The starting design is a 119-residue nanobody that sits against strands, loops and a short stretch of helix on its target, a SiaC family regulatory phosphoprotein domain-containing protein from Bacteroidota. All structures and binding outcomes here are computed predictions, untested by experiment.

Target sequence: MSMKSLIIDSTANSPKILFDPDTSSFEISGESRPENASVFYKPVMDWIKELETFFTEQDMPVNSPFIFKFRFEYFNSTSAKFILDFCKKLGRLHSLGHPIVVHWHYEEDDEDMLEVGQEMSRMSKFPFELVREAVG

Starting nanobody: EVQLVESGGGVVQPGGSLRLSCAASGFTFSRNIMYWYRQAAGIERELIASIYSQGNAWYVDSVKGRFTISRDNSENTMYLQMNSLRAEDTGLYYCAAIVTYPGVPLFYWGQGTLVTVSS

The predicted pose of the binder on its target:
């Protein structure tokens, strides 16, 4: 793949981003309550726009699926807006037939995170794989 | 070895019905997303339906309400019930799956089954 990677280390208030096309690893994990969500998520939103362009320019079938793993411990409402926008862009790519999959991880005792994943899937108009974790 | 074998294609009149099957082996069927694609002559393959491990289904707009995807995990088989068939549904129908081994996940494809809708 010719997509650029995006790697952002986590902090106490912001998640880790690991988008690595070379290993087909696409993950967001941790807590999300950054002081300025639009600043934090800008490179993430720019990256998904580049992915949209990448799929538009492909002339042959893509055999490597893009599996996006969401492993949130928590996110606030401001972060939720960007996460939903990101998932909606994934849903549009999926509706065009591109090999997009979402794995939404939640700890088995975190009913709120499970319900949020179900709502993100519904609002993004495509199904997520809901992955239950025994230990966070 | 991952194997996907489609069956159930044939010739049918407009308005008719067909049921396609995809028998799967070589991976844990129940944990994998399964897909139906179709390809008309001279056109790129089109994703038309998918079914997730929890049984959730997705359909492209052109087949919603006419096609139903389902799975039987005890038989490692996916189905596509096609009703109210139209001439534009003619094409080669492929079963596909994403399978993850240690390493990189990949698409695997069947050989396809031909559906012809003609008056």
């Amino acid at each position: 793949m010719s997509m650029k990677s995006l790697i952002i280390d986590s902090t106490a208030n912001s998640p880790k981003i690991l988008f690595d096309p070379d290993t087909s690893s696409f993950e967001i994990s941790g807590e999300s309550r950054p002081e300025n969500a639009s600043v934090f998520y800008k490179p993430v939103m720019d990256w998904i726009k580049e992915l949209e362009t990448f799929f538009t320019e492909q002339d042959m079938p893509v055999n490597s699926p893009f599996i996006f793993k969401f492993r949130f411990e928590y996110f606030n409402s401001t972060s939720a807006k960007f996460i939903l926008d990101f998932c909606k862009k994934l849903g549009r790519l999926h509706s065009l037939g591109h090999p997009i999959v979402v794995h939404w991880h939640y700890e088995e005792d975190d009913e709120d995170m499970l319900e949020v994943g179900q709502e993100m899937s519904r609002m993004s108009k495509f199904p997520f794989e809901l992955v239950r974790e025994a230990v966070g | 070895e991952v194997q996907l074998v489609e069956s159930g294609g044939g010739v049918v009149q407009p308005g008719g019905s067909l049921r396609l099957s995809c028998a799967a082996s070589g991976f844990t069927f129940s944990r994998n997303i399964m897909y139906w694609y179709r390809q008309a002559a001279g056109i790129e393959r089109e994703l038309i339906a998918s079914i997730y491990s929890q049984g959730n289904a997705w359909y492209v707009d052109s087949v919603k309400g006419r096609f139903t995807i389902s799975r039987d995990n005890s038989e490692n088989t996916m189905y596509l019930q096609m009703n109210s068939l139209r001439a534009e549904d003619t094409g080669l129908y492929y079963c596909a799956a994403i399978v993850t081994y240690p390493g990189v996940p990949l698409f695997y494809w069947g050989q396809g089954t031909l559906v012809t809708v003609s008056s």

Residues are numbered sequentially along each chain, not by an antibody scheme. The binder's CDR2 lies against target His94, Ser95 and the stretch from Phe126 to Leu130, while CDR3 covers target Asn63, Pro65, Ile67 and Pro99. Ile33 in CDR1 rests on target Val101, and framework Leu47 on target Gly97. Each mutant is made from, and compared with, the best design so far, called the reference.

## Positions 98 and 105

In CDR3, Ile98 touches target Pro65, and Pro105 touches target Pro65 and Ile67. How is the favorability of binding affected by changing isoleucine 98 to valine and proline 105 to leucine?

It is predicted to fall sharply, so the starting design remains the reference. The mutant has no reliable modelled position on the target. Valine may leave a gap and leucine may loosen the loop, but this pair cannot separate the two effects.

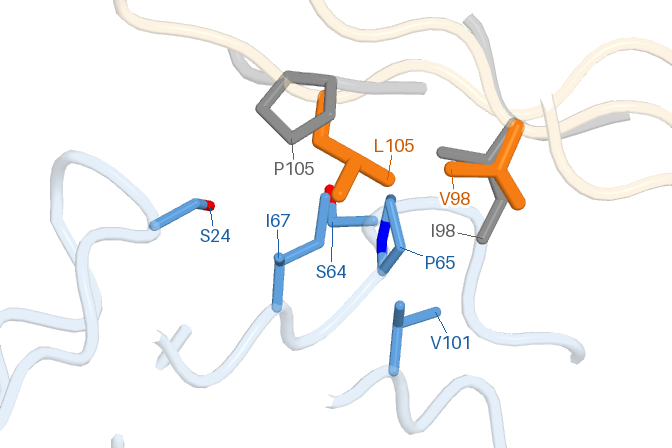
Isoleucine 98 to valine and proline 105 to leucine, overlaid on the reference pose near target Pro65 and Ile67, with old side chains gray, new ones orange and target residues blue. Here and below, any dashes link polar atoms that lie close in one sampled model; only those that persist from model to model count as bonds in the text.

## Position 57

Ala57 in CDR2 only grazes target Pro127. Were the binder to carry alanine 57 to leucine, how would it fare?

Far better than the reference, by prediction, and Leu57 is carried forward. Leucine also just grazes Pro127, so direct contacts do not explain the gain.

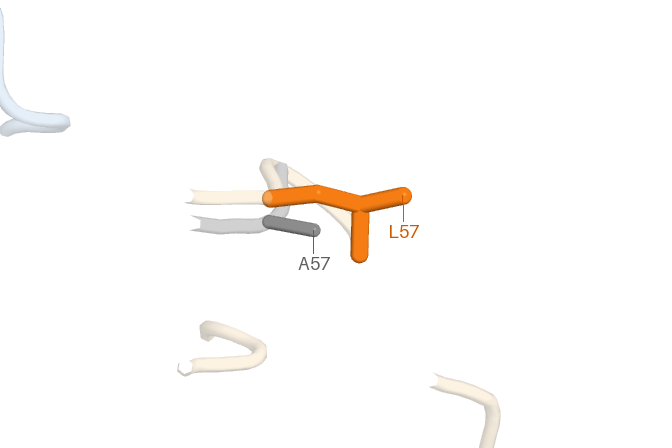
Alanine 57 to leucine, with no target residue near enough to draw.

## Position 52

Tyr52 in CDR2 hydrogen-bonds to the backbone of target Pro127 and lies against Pro127, Phe128 and Glu129. Is tyrosine 52 to valine a gain, a loss or neutral for binding?

A large predicted loss, and Tyr52 stays. No dependable binding arrangement emerges. Valine has neither the ring nor the hydroxyl, so it probably cannot cover this stretch or bond to its backbone.

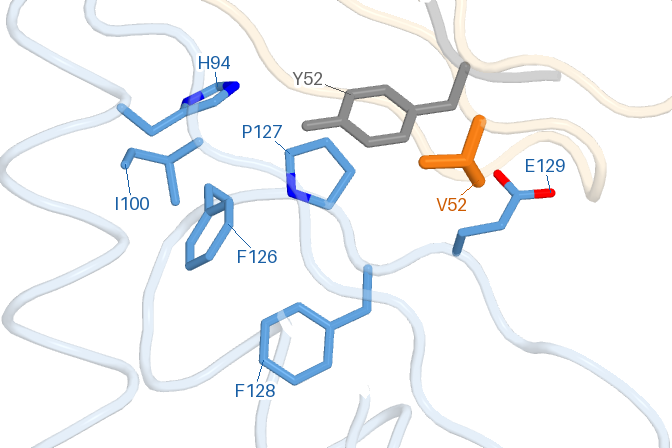
Tyrosine 52 to valine, beside target His94, Pro127, Phe128 and Glu129.

## Position 107

Phe107 in CDR3 rests on target Asn63 and Pro99, and its backbone hydrogen-bonds to that of Asn63. Would one anticipate weaker binding from phenylalanine 107 to histidine?

Yes, much weaker binding is predicted, and the reference stands. The mutant cannot be placed with confidence. Histidine could form the same backbone bond, so the likelier trouble is a polar ring where the target favors a nonpolar side chain.

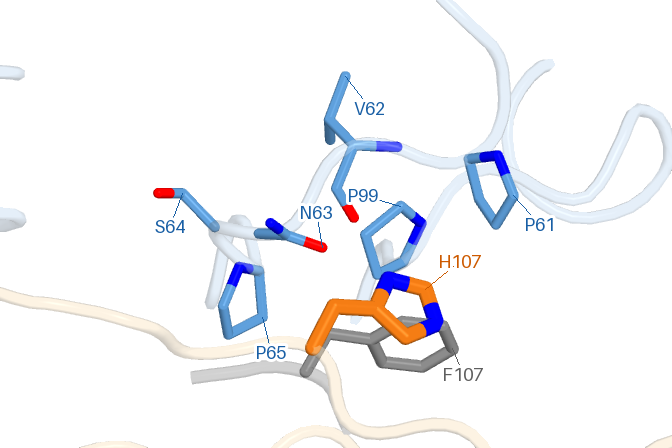
Phenylalanine 107 to histidine, overlaid on the reference pose near target Asn63, Pro65 and Pro99.

## Position 54

Gln54 in CDR2 touches target Leu130 and hydrogen-bonds to its backbone. What does glutamine 54 to aspartate do to the favorability of binding?

The computed favorability drops steeply, and Gln54 is kept. The binder shifts, leaving Asp54 only brushing target Phe128. Binder Tyr52 loses its bond to target Pro127 and its contact with Phe128, while binder Leu47 parts from target His94. Aspartate is shorter and cannot donate a side-chain hydrogen bond, and its charge may be unwelcome near target Glu129.

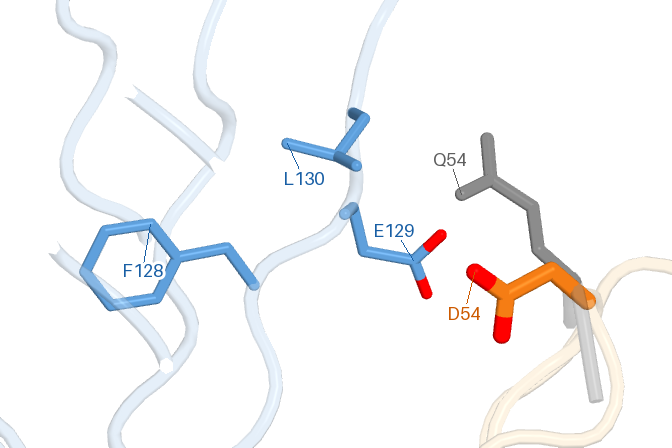
Glutamine 54 to aspartate, beside target Phe128, Glu129 and Leu130.

## Positions 50 and 105

Ser50 in CDR2 lightly touches target His94, and binder Pro105 sits on target Pro65 and Ile67. How would a binder with serine 50 to arginine and proline 105 to glycine fare?

It is expected to do far worse, and neither replacement is kept. Its placement on the target is uncertain. Arginine may crowd the interface and glycine may make CDR3 too flexible; either or both could be responsible.

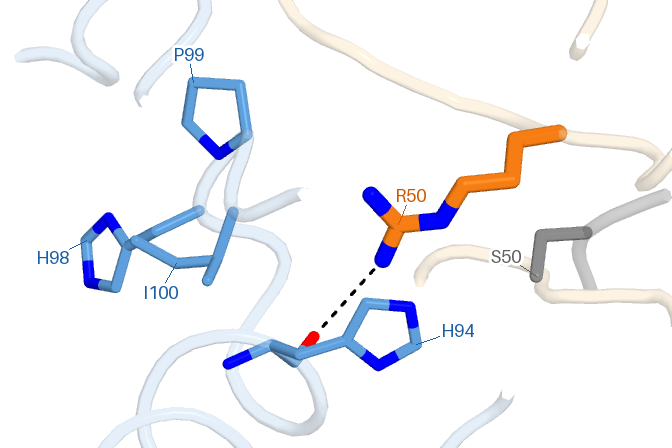
Serine 50 to arginine, near target His94, His98, Pro99 and Ile100.

## Positions 54 and 105

Binder Gln54 bonds to the backbone of target Leu130, while binder Pro105 meets target Pro65 and Ile67. Do glutamine 54 to alanine and proline 105 to tyrosine add up to a gain, a loss or no change?

A large loss in predicted binding, leaving the reference unchanged. No convincing complex is modelled. Alanine gives up side-chain hydrogen bonding and tyrosine may be too bulky for proline's place, though their shares of the loss are unknown.

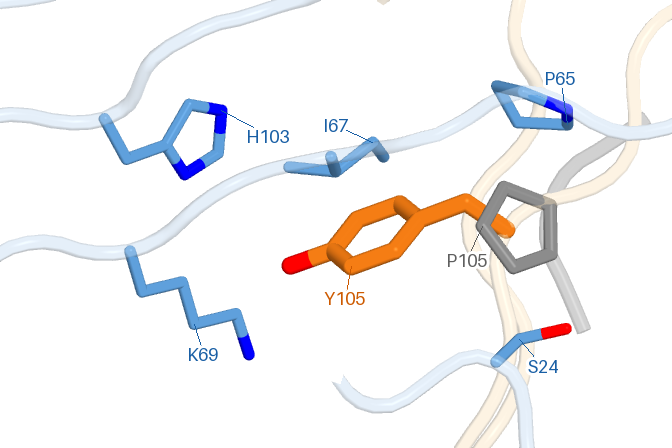
Proline 105 to tyrosine, near target Pro65, Ile67, Lys69 and His103.

## Position 54

Binder Gln54 both touches target Leu130 and bonds to its backbone. Should one expect glutamine 54 to tyrosine to bind less well than the reference?

Yes, far weaker binding is expected, so glutamine remains. Tyr54 nevertheless hydrogen-bonds to the backbones of target Phe128 and Leu130 and leans on Glu129. These contacts do not account for the loss, a reminder that added hydrogen bonds need not improve a design.

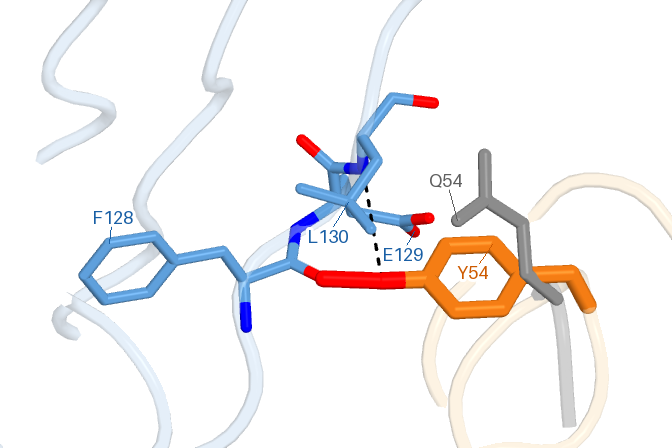
Glutamine 54 to tyrosine, beside target Phe128, Glu129 and Leu130.

## Position 105

Binder Pro105 lies against the nonpolar target pair Pro65 and Ile67. How does the favorability of binding respond to proline 105 to leucine alone?

It goes down greatly in the prediction, and Pro105 stays. The mutant finds no well-defined seat, so this replacement is damaging even without Val98. Leucine is also nonpolar, which suggests that proline's compact shape or its restraint on the backbone is what matters.

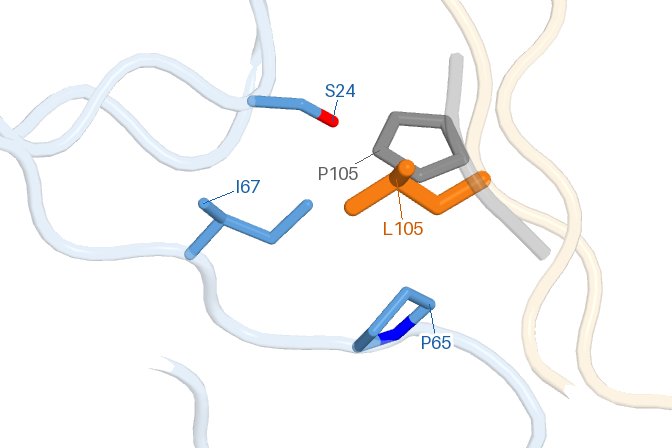
Proline 105 to leucine, overlaid on the reference pose near target Ser24, Pro65 and Ile67.

## Position 107

Binder Phe107 contacts target Asn63 and Pro99, with a backbone-to-backbone bond to Asn63. Were the binder to carry phenylalanine 107 to leucine, how would it compare?

It is predicted to bind better and becomes the reference. Leu107 keeps the bond and both contacts, although framework Glu44 now lies near the like-charged target Asp59. Taken with the histidine mutant, this suggests that the site favors nonpolar character over a ring, and that leucine fits more comfortably.

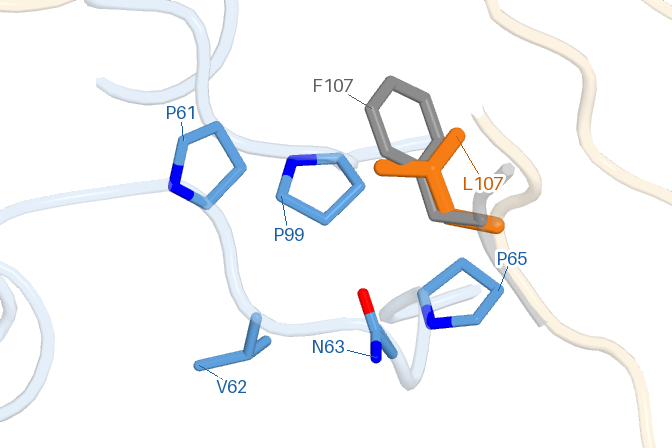
Phenylalanine 107 to leucine, near target Asn63, Pro65 and Pro99.

## Positions 32 and 53

Asn32 in CDR1 has no lasting target contact, while Ser53 in CDR2 hydrogen-bonds to target Glu129 through both backbone and side chain. Are asparagine 32 to serine and serine 53 to threonine together a gain, a loss or neutral?

A predicted gain, and both are carried forward. Ser32 makes no consistent contact either. Thr53 preserves both bonds and also presses against Glu129, plausibly through its extra methyl group. That may help, but neither replacement is tested alone.

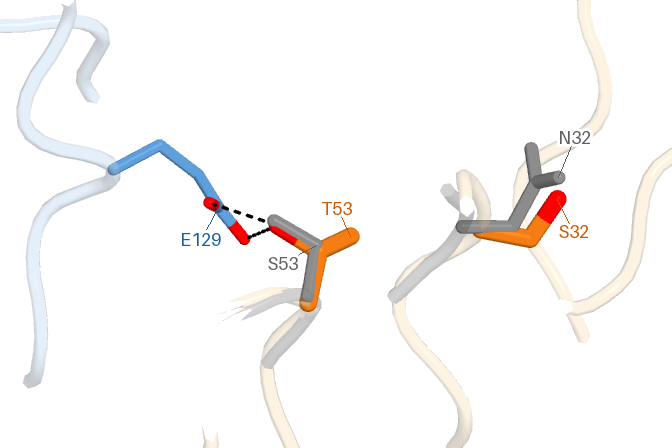
Asparagine 32 to serine and serine 53 to threonine, with target Glu129.

## Positions 57 and 104

Binder Leu57 skims target Pro127, and Val104 in CDR3 has no regular partner on the target. Would one anticipate poorer binding from leucine 57 to methionine with valine 104 to asparagine?

No, comparable binding is predicted, and the reference is retained. Met57 still skims Pro127, and Asn104 just reaches target Ser24. Both positions seem peripheral enough to tolerate these replacements.

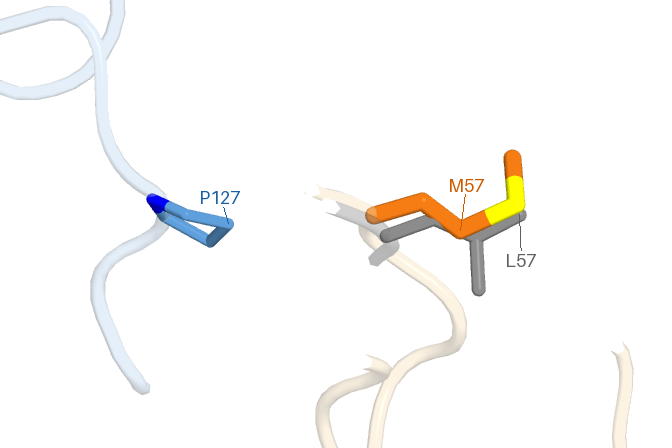
Leucine 57 to methionine, beside target Pro127.

## Position 54

In the current reference, binder Gln54 hydrogen-bonds to the backbone of target Leu130. How is the favorability of binding affected by glutamine 54 to lysine?

It is computed to go down, so Gln54 stays. Lys54 keeps a bond to Leu130, but binder Tyr52 loses its hydrogen bond to target His94. Alongside aspartate and tyrosine, lysine suggests that this position prefers glutamine's combination of reach, slimness and neutrality.

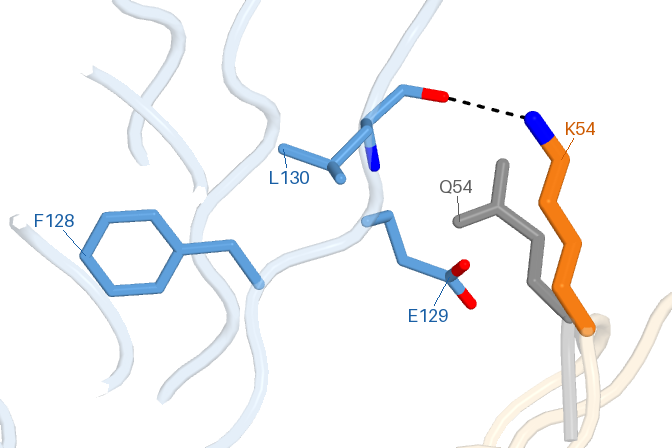
Glutamine 54 to lysine, beside target Phe128, Glu129 and Leu130.

## Position 33

Ile33 in CDR1 now nestles against target Val101 and Glu129. How would the binder fare with isoleucine 33 to asparagine?

Far worse than the reference, according to the prediction, and the replacement is dropped. No trustworthy bound arrangement appears. A polar amide is probably a poor substitute for isoleucine's branched hydrocarbon against Val101.

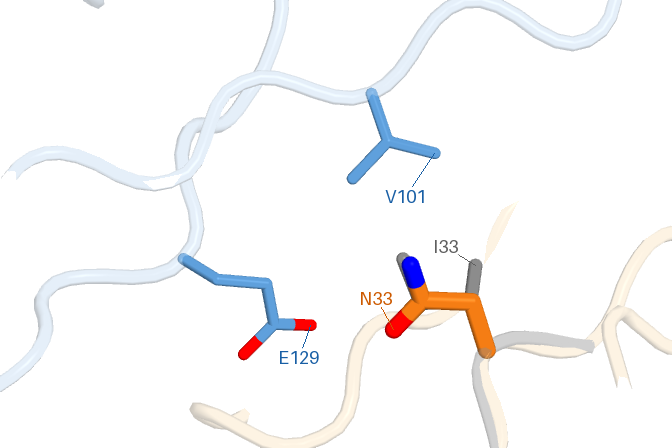
Isoleucine 33 to asparagine, overlaid on the reference pose near target Val101 and Glu129.

## Position 33

With binder Ile33 spanning target Val101 and Glu129, does isoleucine 33 to methionine count as a gain, a loss or neutral?

A large predicted loss, and Ile33 is kept. Met33 touches Val101 but no longer Glu129, although binder Tyr52 regains its bond to the backbone of target Pro127. Being nonpolar is apparently not enough here, and isoleucine's branched shape may matter too.

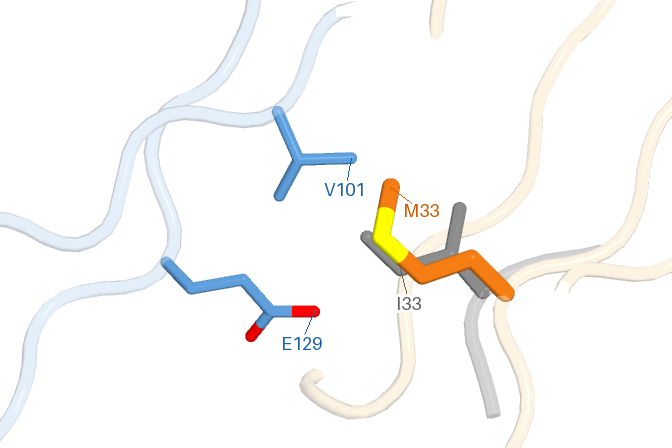
Isoleucine 33 to methionine, beside target Val101 and Glu129.

## The preferred design

The best design of the series carries asparagine 32 to serine, serine 53 to threonine, alanine 57 to leucine and phenylalanine 107 to leucine. It is predicted to bind far better than the start, with a confidently modelled interface.

Its sequence: EVQLVESGGGVVQPGGSLRLSCAASGFTFSRSIMYWYRQAAGIERELIASIYTQGNLWYVDSVKGRFTISRDNSENTMYLQMNSLRAEDTGLYYCAAIVTYPGVPLLYWGQGTLVTVSS

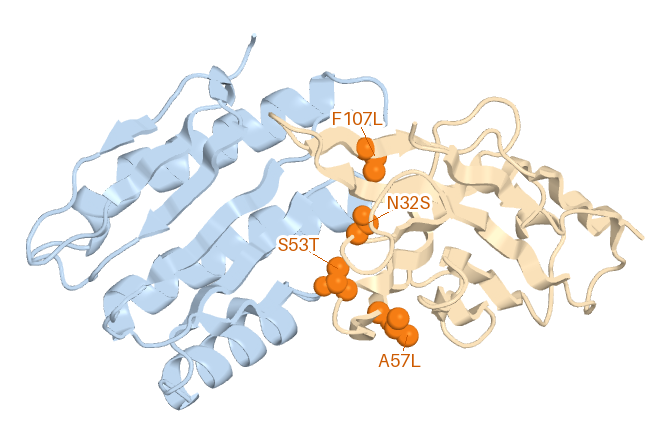
The whole final complex, with the target pale blue, the binder pale orange and side chains that differ from the start as orange spheres.

## What does this target want from a binder?

Along target Pro127 to Leu130, the predictions favor a CDR2 that combines close packing with hydrogen bonds: tyrosine at 52, which also reaches target His94, a small hydroxyl-bearing residue at 53 facing target Glu129, and glutamine at 54. Thr53 is favored together with Ser32, and leucine is preferred to alanine at 57 for reasons the contacts do not reveal.

Elsewhere they favor nonpolar side chains of particular shapes: isoleucine at 33 on target Val101, proline at 105 on target Pro65 and Ile67, and leucine at 107 on target Asn63 and Pro99. Binder Trp58 lies across target His94, Ser95, Phe126 and Pro127, and binder Tyr37, Leu47, Asn56, Ile98 and Trp109 add contacts, though none of these is tested individually.

The predictions argue against removing the ring and hydroxyl at 52, putting a charged or bulky aromatic residue at 54, placing polar side chains at 33 or 107, and treating nonpolar residues as interchangeable at 33 or 105.